Engineer: A loop phenylalanine stands out among the strands of this site on our target, a bacterial DUF2283 domain-containing protein.

The target sequence is: MKVKYFAETDTLLIEFRDAPVAETRDLDENTVLDLDAQGNICSITVEHASTRTGSPEFSYEQIAA

The starting nanobody is: QWQLVESGGGLVQAGGSLRLSCTASGRLSDILFVGWYRQTAGNEREWVAYILGRGSTLYADSVKGRFTISRDNAKNTVYLQMNSLKPEDTAVYYCAALVLFQSGSGKMEVYFSWGQGTPVTVSS

In silico complex, binder last:
């Protein structure tokens, strides 16, 4: 999983796999889910990402149970 | 701080039913999606079902019509109702969530979190 933030467009991109996208679905008005032909998640795009917190800084952490 | 705990797995006869639960230690309102995955020995984890931010559900073809994913926000719990179970459904089932929230430092944080897994065995 890779997380990228594009400050110029306030866009957060979360990439799970590098596969051809077959279907795109909306999770909400600012969030898009890309799926491959088998229904696996390829990526999630979050627009206006900083408005969720009011902060432009991003970090990520993978949490194992 | 964030944790996912699966429960409800076990041994069941073919044709039977089980309900798996995935309880989050934090608020489900911070979750972008929750998914169930399963893994058999020697194979990669495969997706089974997703419940998305607007409540839409997606299912793998192998489980459509038999499995139902649902969410109870008041209990911070996502369920997987598994009906008409087949021996081919035998696997360790994992809950996974993608979480987006503001940390105590004021930064927006992205977590992708797996549960520890709950084994399901379907006997013939």
């Amino acid at each position: 999983m890779k997380v990228k933030y594009f400050a110029e467009t306030d866009t957060l991109l979360i990439e799970f796999r590098d596969a051809p996208v077959a279907e795109t679905r909306d999770l909400d008005e600012n969030t898009v889910l890309d799926l491959d032909a088998q229904g696996n998640i390829c990526s999630i795009t979050v627009e206006h990402a900083s408005t969720r917190t009011g902060s432009p800084e991003f970090s990520y952490e993978q949490i194992a149970a | 701080q964030w944790q996912l705990v699966e429960s409800g797995g076990g041994l069941v006869q073919a044709g039977g039913s089980l309900r798996l639960s995935c309880t989050a230690s934090g608020r489900l309102s911070d979750i972008l999606f929750v998914g169930w995955y399963r893994q058999t020995a020697g194979n990669e984890r495969e997706w089974v079902a997703y419940i998305l931010g607007r409540g839409s559900t997606l299912y793998a073809d192998s489980v459509k019509g038999r499995f139902t994913i649902s969410r109870d926000n008041a209990k911070n719990t996502v369920y997987l109702q598994m009906n008409s179970l087949k021996p081919e459904d035998t696997a360790v089932y994992y809950c996974a969530a993608l979480v987006l929230f503001q940390s105590g430092s004021g930064k927006m944080e992205v977590y992708f979190s797996w549960g520890q897994g709950t084994p399901v065995t379907v006997s013939s």

Analyst: That is target F16, with each chain numbered sequentially rather than by an antibody scheme. All structures and binding outcomes here are predictions, with no affinity measurements behind them.

Engineer: The starting design has no reliable placement on the target, so its contacts are unknown. What about R to K at position 54 in CDR2, with L to Y at position 98 in CDR3?

Analyst: The pair is predicted to be deleterious. Placement remains uncertain, so contacts cannot explain why.

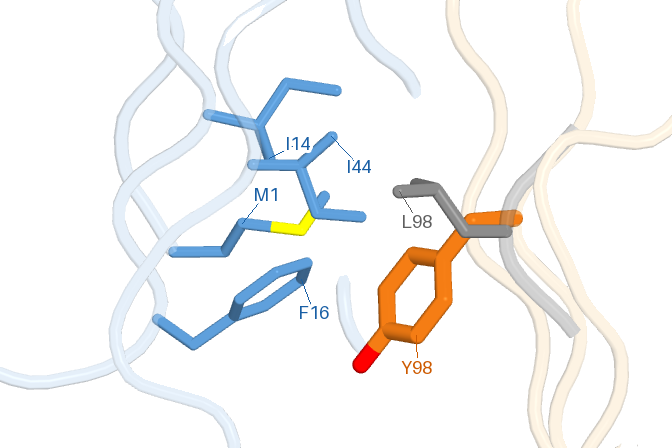
L to Y at position 98 is shown with the old side chain gray, the new one orange, and target M1, I14, F16 and I44 blue. In every panel, a dashed line is a polar contact in that particular model; only those that persist from model to model count as bonds in the text.

Engineer: From the start again, what about Y to H at position 111 in CDR3?

Analyst: That is predicted to be neutral. There is still no dependable interface, and the starting design stays.

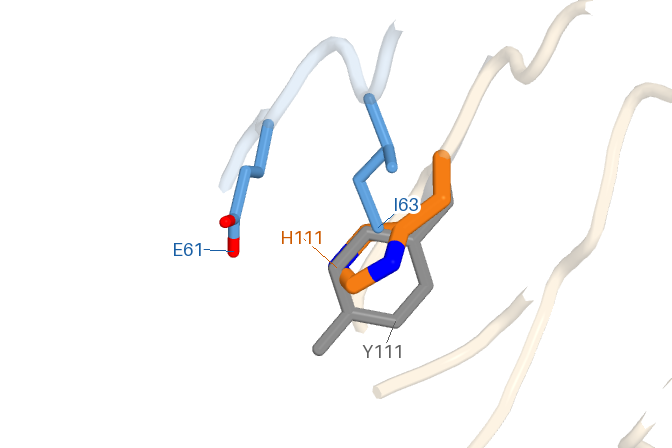
Y to H at position 111 appears with target E61 and I63.

Engineer: And L to F at position 52 in CDR2?

Analyst: It brings a large predicted gain and becomes the best design so far. The nanobody now has a defined placement, with its F52 against target L27 and L33. The broader ring probably covers these hydrophobic strand residues better.

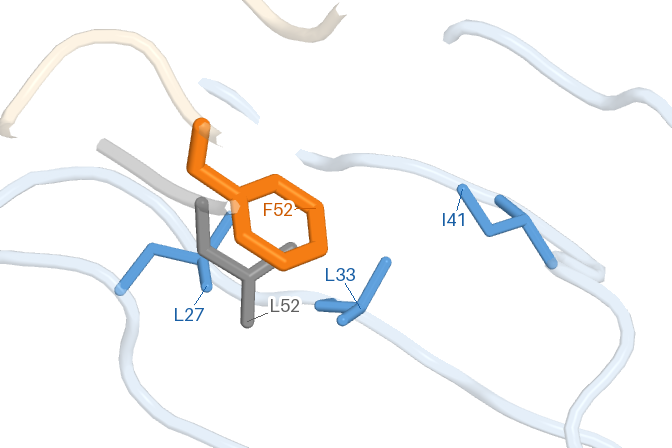
L to F at position 52 appears with target L27, L33 and I41.

Engineer: In CDR3, M108 lies against target T53 and F58 and pairs backbones with S59. What does M to S at position 108 do?

Analyst: This design is predicted to bind more tightly and is carried forward. Serine keeps those contacts and adds hydrogen bonds to target T53 and the S55 backbone, plus backbone pairing with E57. A small polar residue seems to let the chains settle together.

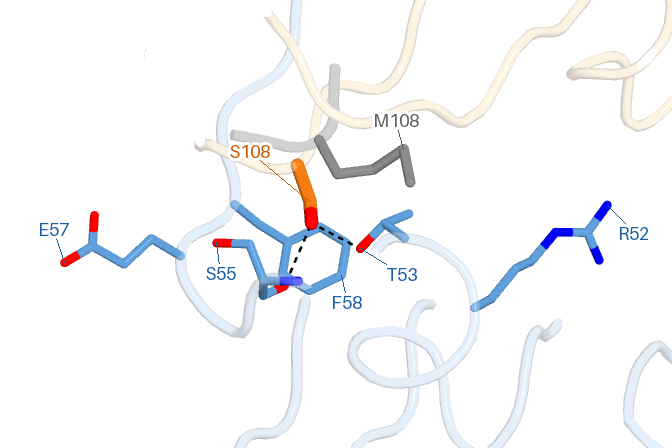
M to S at position 108 appears with target T53, S55, E57 and F58.

Engineer: Take S to H at position 108, within that network, plus Q to L at position 102, where CDR3 grazes target T53, G54 and S55.

Analyst: The predicted loss is large. Histidine still bonds to target T53, but backbone pairing with E57 and S59 disappears, while leucine makes little contact. Crowding at 108 is plausible, though neither substitution is isolated.

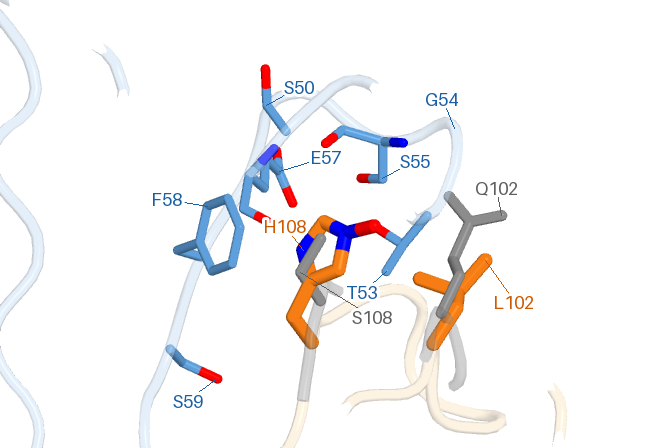
S to H at position 108 and Q to L at position 102 appear with target T53, S55, E57 and S59.

Engineer: L58 in CDR2 rests against target R25. How does L to N at position 58 fare?

Analyst: It is predicted to be very harmful. Asparagine only brushes target R25, L35 and G39, and binder W47 and Y50 lose hydrogen bonds to the target backbone. Leucine's packing may steady this whole flank.

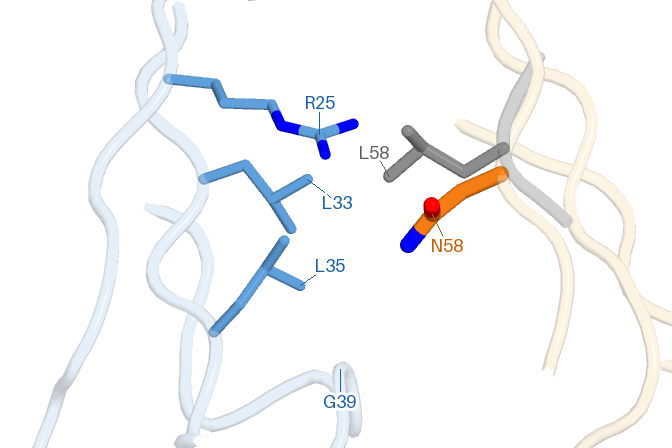
L to N at position 58 appears with target R25, L35 and G39.

Engineer: Y50 in CDR2 leans on target I41 and hydrogen-bonds to the G39 and I41 backbone. What about Y to W at position 50?

Analyst: That design is predicted to bind much more weakly. Tryptophan reaches target F16, I41 and I44, but those hydrogen bonds vanish, as does binder W47's bond to target Q38. Extra hydrophobic contact apparently cannot replace them.

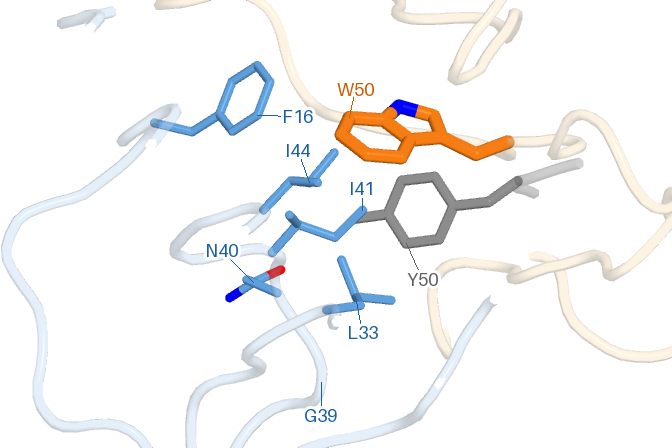
Y to W at position 50 appears with target F16, G39, I41 and I44.

Engineer: Suppose it is Y to F at position 50 instead, with E to I at position 109, where a CDR3 glutamate sits near target E61.

Analyst: Together they give a predicted loss. Isoleucine contacts target E61 without the like charge, while phenylalanine keeps the I41 contact but lacks tyrosine's hydrogen bonds. The missing hydroxyl may outweigh any relief from repulsion.

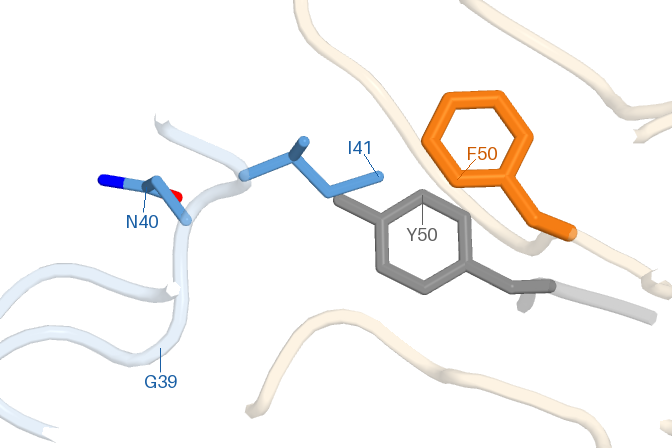
Y to F at position 50 appears with target G39, N40 and I41.

Engineer: F33 in CDR1 nestles against target F16, I41 and I44. What about F to Y at position 33, with E to V at position 109, beside target E61?

Analyst: The combination is predicted to be beneficial and becomes the best design so far. Tyrosine keeps the same partners, valine skims target S59 and E61, and binder F112 gains backbone pairing with target E61. Removing repulsion may help, but this design alone cannot assign credit.

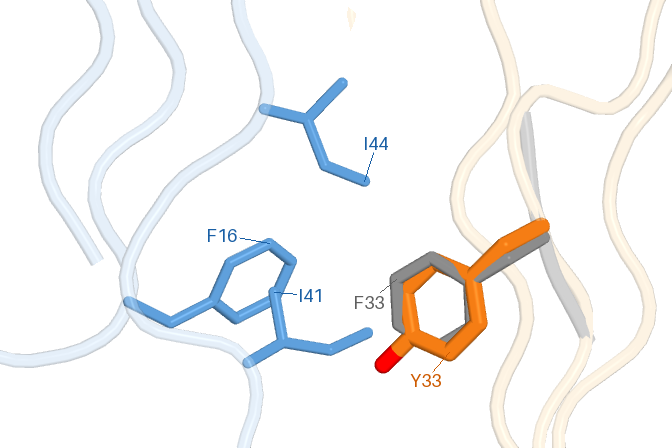
F to Y at position 33 appears with target F16, I41 and I44.

Engineer: In CDR3, K107 touches target E57, and Y111 covers target E61 and I63. What follows from K to R at position 107 with Y to E at position 111?

Analyst: They are predicted to be harmful. Arginine only grazes target S55, and glutamate finds no lasting partner. Lost packing at either position could matter, as could an acid near target E61.

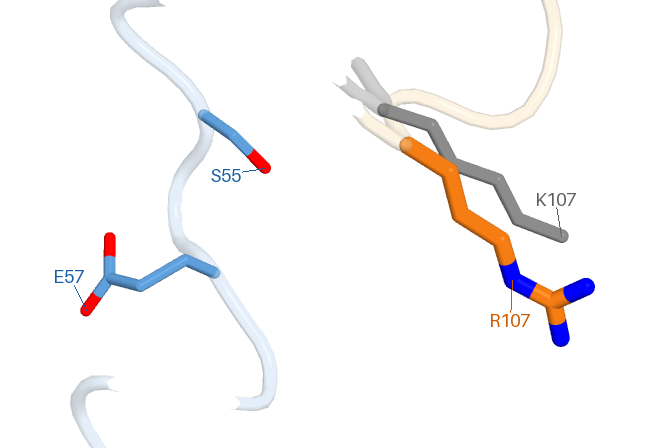
K to R at position 107 appears with target S55 and E57.

Engineer: V110 in CDR3 fits among target V3, L12, I14 and Y60, pairing backbones with S59 and E61. Consider V to W at position 110, plus V to Y at position 109, its lightly engaged neighbor.

Analyst: A large predicted loss follows. Tryptophan keeps target L12 but shifts toward R52, T53 and F58, losing the E61 pairing, while tyrosine just brushes S59. The space at 110 is probably too small, though both substitutions may contribute.

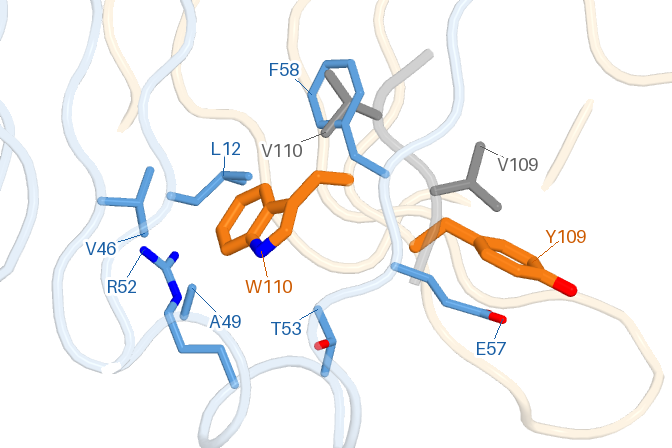
V to W at position 110 and V to Y at position 109 appear with target L12, R52, T53 and F58.

Engineer: What about reverting Y to F at position 33 alone, against target F16, I41 and I44?

Analyst: It is predicted to be harmless, with no advantage, so tyrosine stays. The contacts are unchanged, suggesting that this hydroxyl is dispensable and the earlier gain comes from position 109.

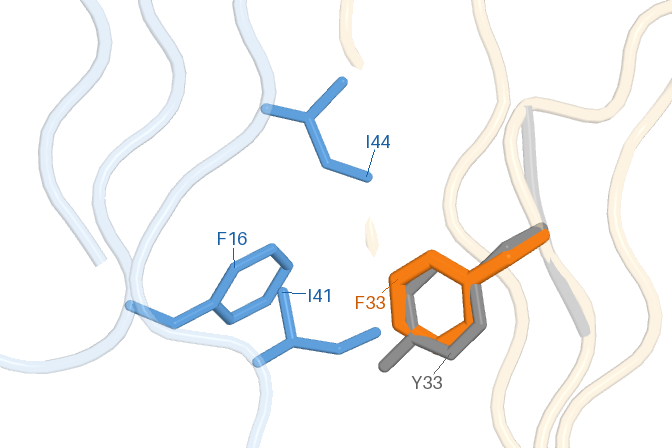
Y to F at position 33 appears with target F16, I41 and I44.

Engineer: Binder L58 meets target R25, and binder L98 meets target I14 and F16. How about L to I at both positions 58 and 98?

Analyst: The design is predicted to bind more weakly. Both keep their partners, and I98 adds target M1, but binder L100 loses target F58 and binder F112 loses target F16. Branching nearer the backbone may disturb surrounding packing, from either position.

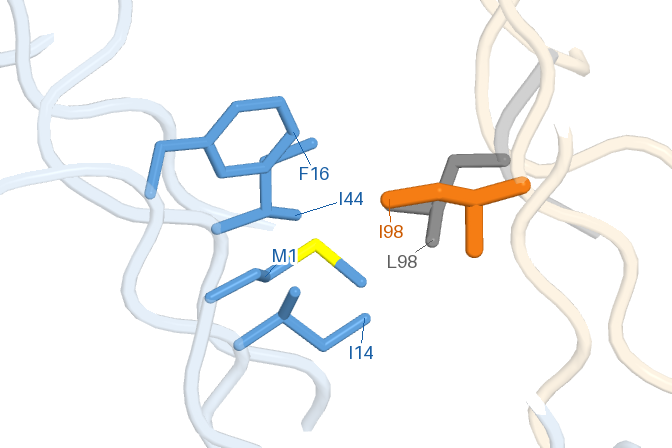
L to I at position 98 appears with target M1, I14 and F16.

Engineer: L32 in CDR1 touches target V46. What does L to Y at position 32 do?

Analyst: It is predicted to be strongly deleterious. Tyrosine adds a hydrogen bond to target T31 and contacts with I44 and R52, yet binder L100 and F112 lose target F58 and Q62, respectively. Its bulk may displace CDR3, although the contacts hardly explain so large an effect.

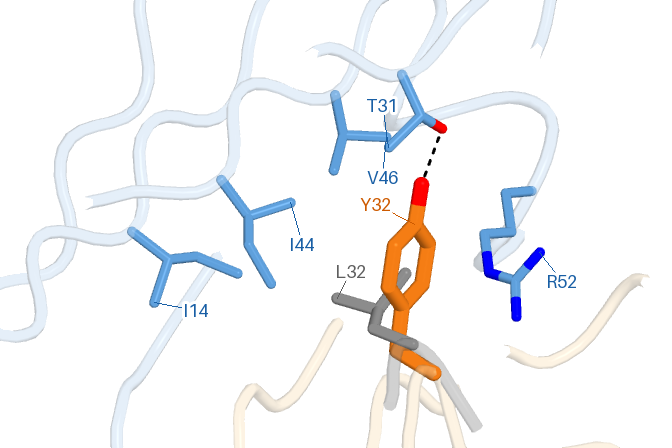
L to Y at position 32 appears with target T31, I44, V46 and R52.

Engineer: And L to D at position 58, where leucine lies along target R25?

Analyst: The result is a large predicted loss. Aspartate forms a salt bridge with target R25, but CDR1 loses contacts with target F16, I44 and V46. As with asparagine, a short polar side chain seems unable to supply leucine's support.

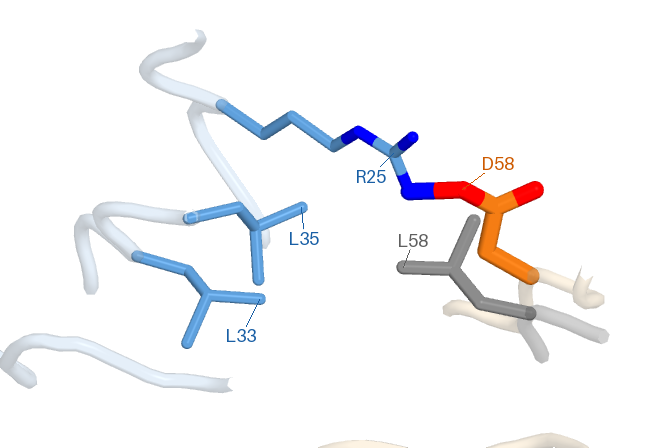
L to D at position 58 appears with target R25, L33 and L35.

Engineer: What about Y to Q at position 33, facing target F16, I41 and I44?

Analyst: That is predicted to be severely harmful. The nanobody no longer has a reliable placement, suggesting that this hydrophobic patch needs the broad nonpolar face of a ring.

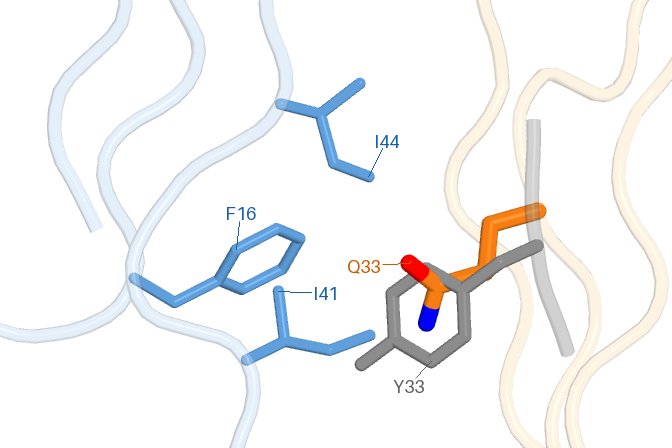
Y to Q at position 33 appears with target F16, I41 and I44.

Engineer: F112 in CDR3 contacts target M1, F16 and Q62 and pairs backbones with E61 and I63. How does F to D at position 112 fare?

Analyst: This design is predicted to bind far more weakly. Of those contacts, aspartate retains only target M1 and the E61 pairing. The ring probably both covers nonpolar surface and holds the backbone in place.

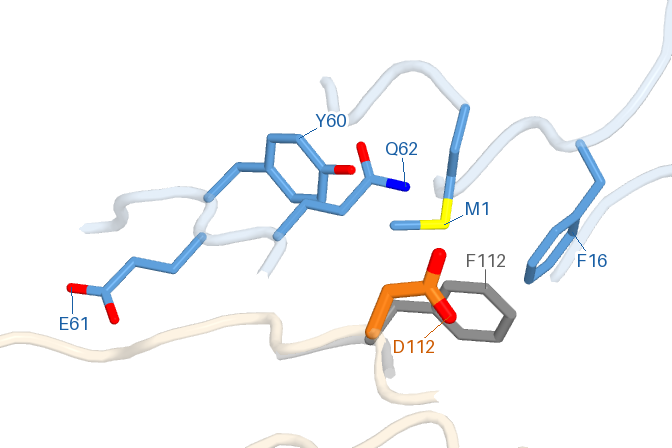
F to D at position 112 appears with target M1, F16, E61 and Q62.

Engineer: Consider Y to F at position 33, on the target's F16 patch, with V to I at position 109, which skims target S59 and E61.

Analyst: They are predicted to be neutral and are not kept. The ring holds its partners and isoleucine grazes target S59, though binder F112 loses target Q62. Since this design differs from the earlier F50 design only at position 50, that loss points to the missing hydroxyl.

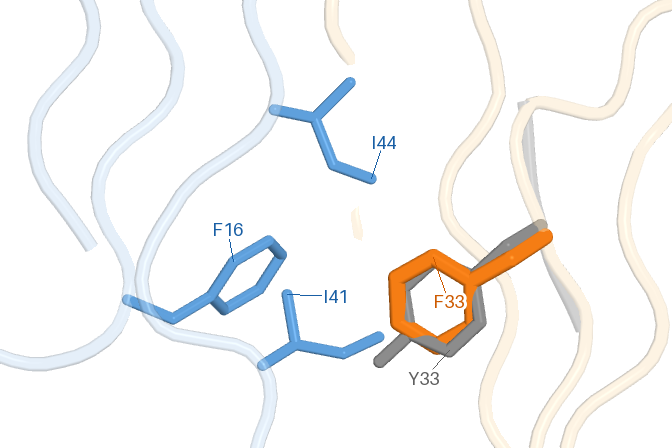
Y to F at position 33 appears with target F16, I41 and I44.

Engineer: Which design is best overall?

Analyst: It carries F to Y at position 33, L to F at position 52, M to S at position 108 and E to V at position 109, giving a confidently modelled interface and a large predicted gain over the start.

Its sequence is: QWQLVESGGGLVQAGGSLRLSCTASGRLSDILYVGWYRQTAGNEREWVAYIFGRGSTLYADSVKGRFTISRDNAKNTVYLQMNSLKPEDTAVYYCAALVLFQSGSGKSVVYFSWGQGTPVTVSS

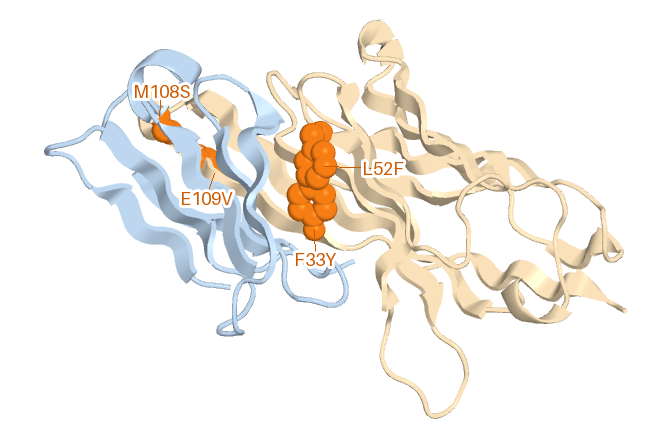
The whole complex shows the target in pale blue, the binder in pale orange, and side chains changed from the start as orange spheres.

Engineer: What does this target want from a binder?

Analyst: The predictions favor aromatic rings on its hydrophobic patches: binder F52 on target L27 and L33, and binder F112 and either F33 or Y33 around target F16. Binder Y50 supplies a hydroxyl to the target backbone, and leucine suits positions 32 and 58. CDR3 pairs along target E57 to I63, favoring serine at 108, uncharged valine or isoleucine at 109, and probably a compact residue at 110. They disfavor extra bulk at 32 or 50 and polar replacements at 33, 58 or 112, even where a new hydrogen bond or salt bridge forms.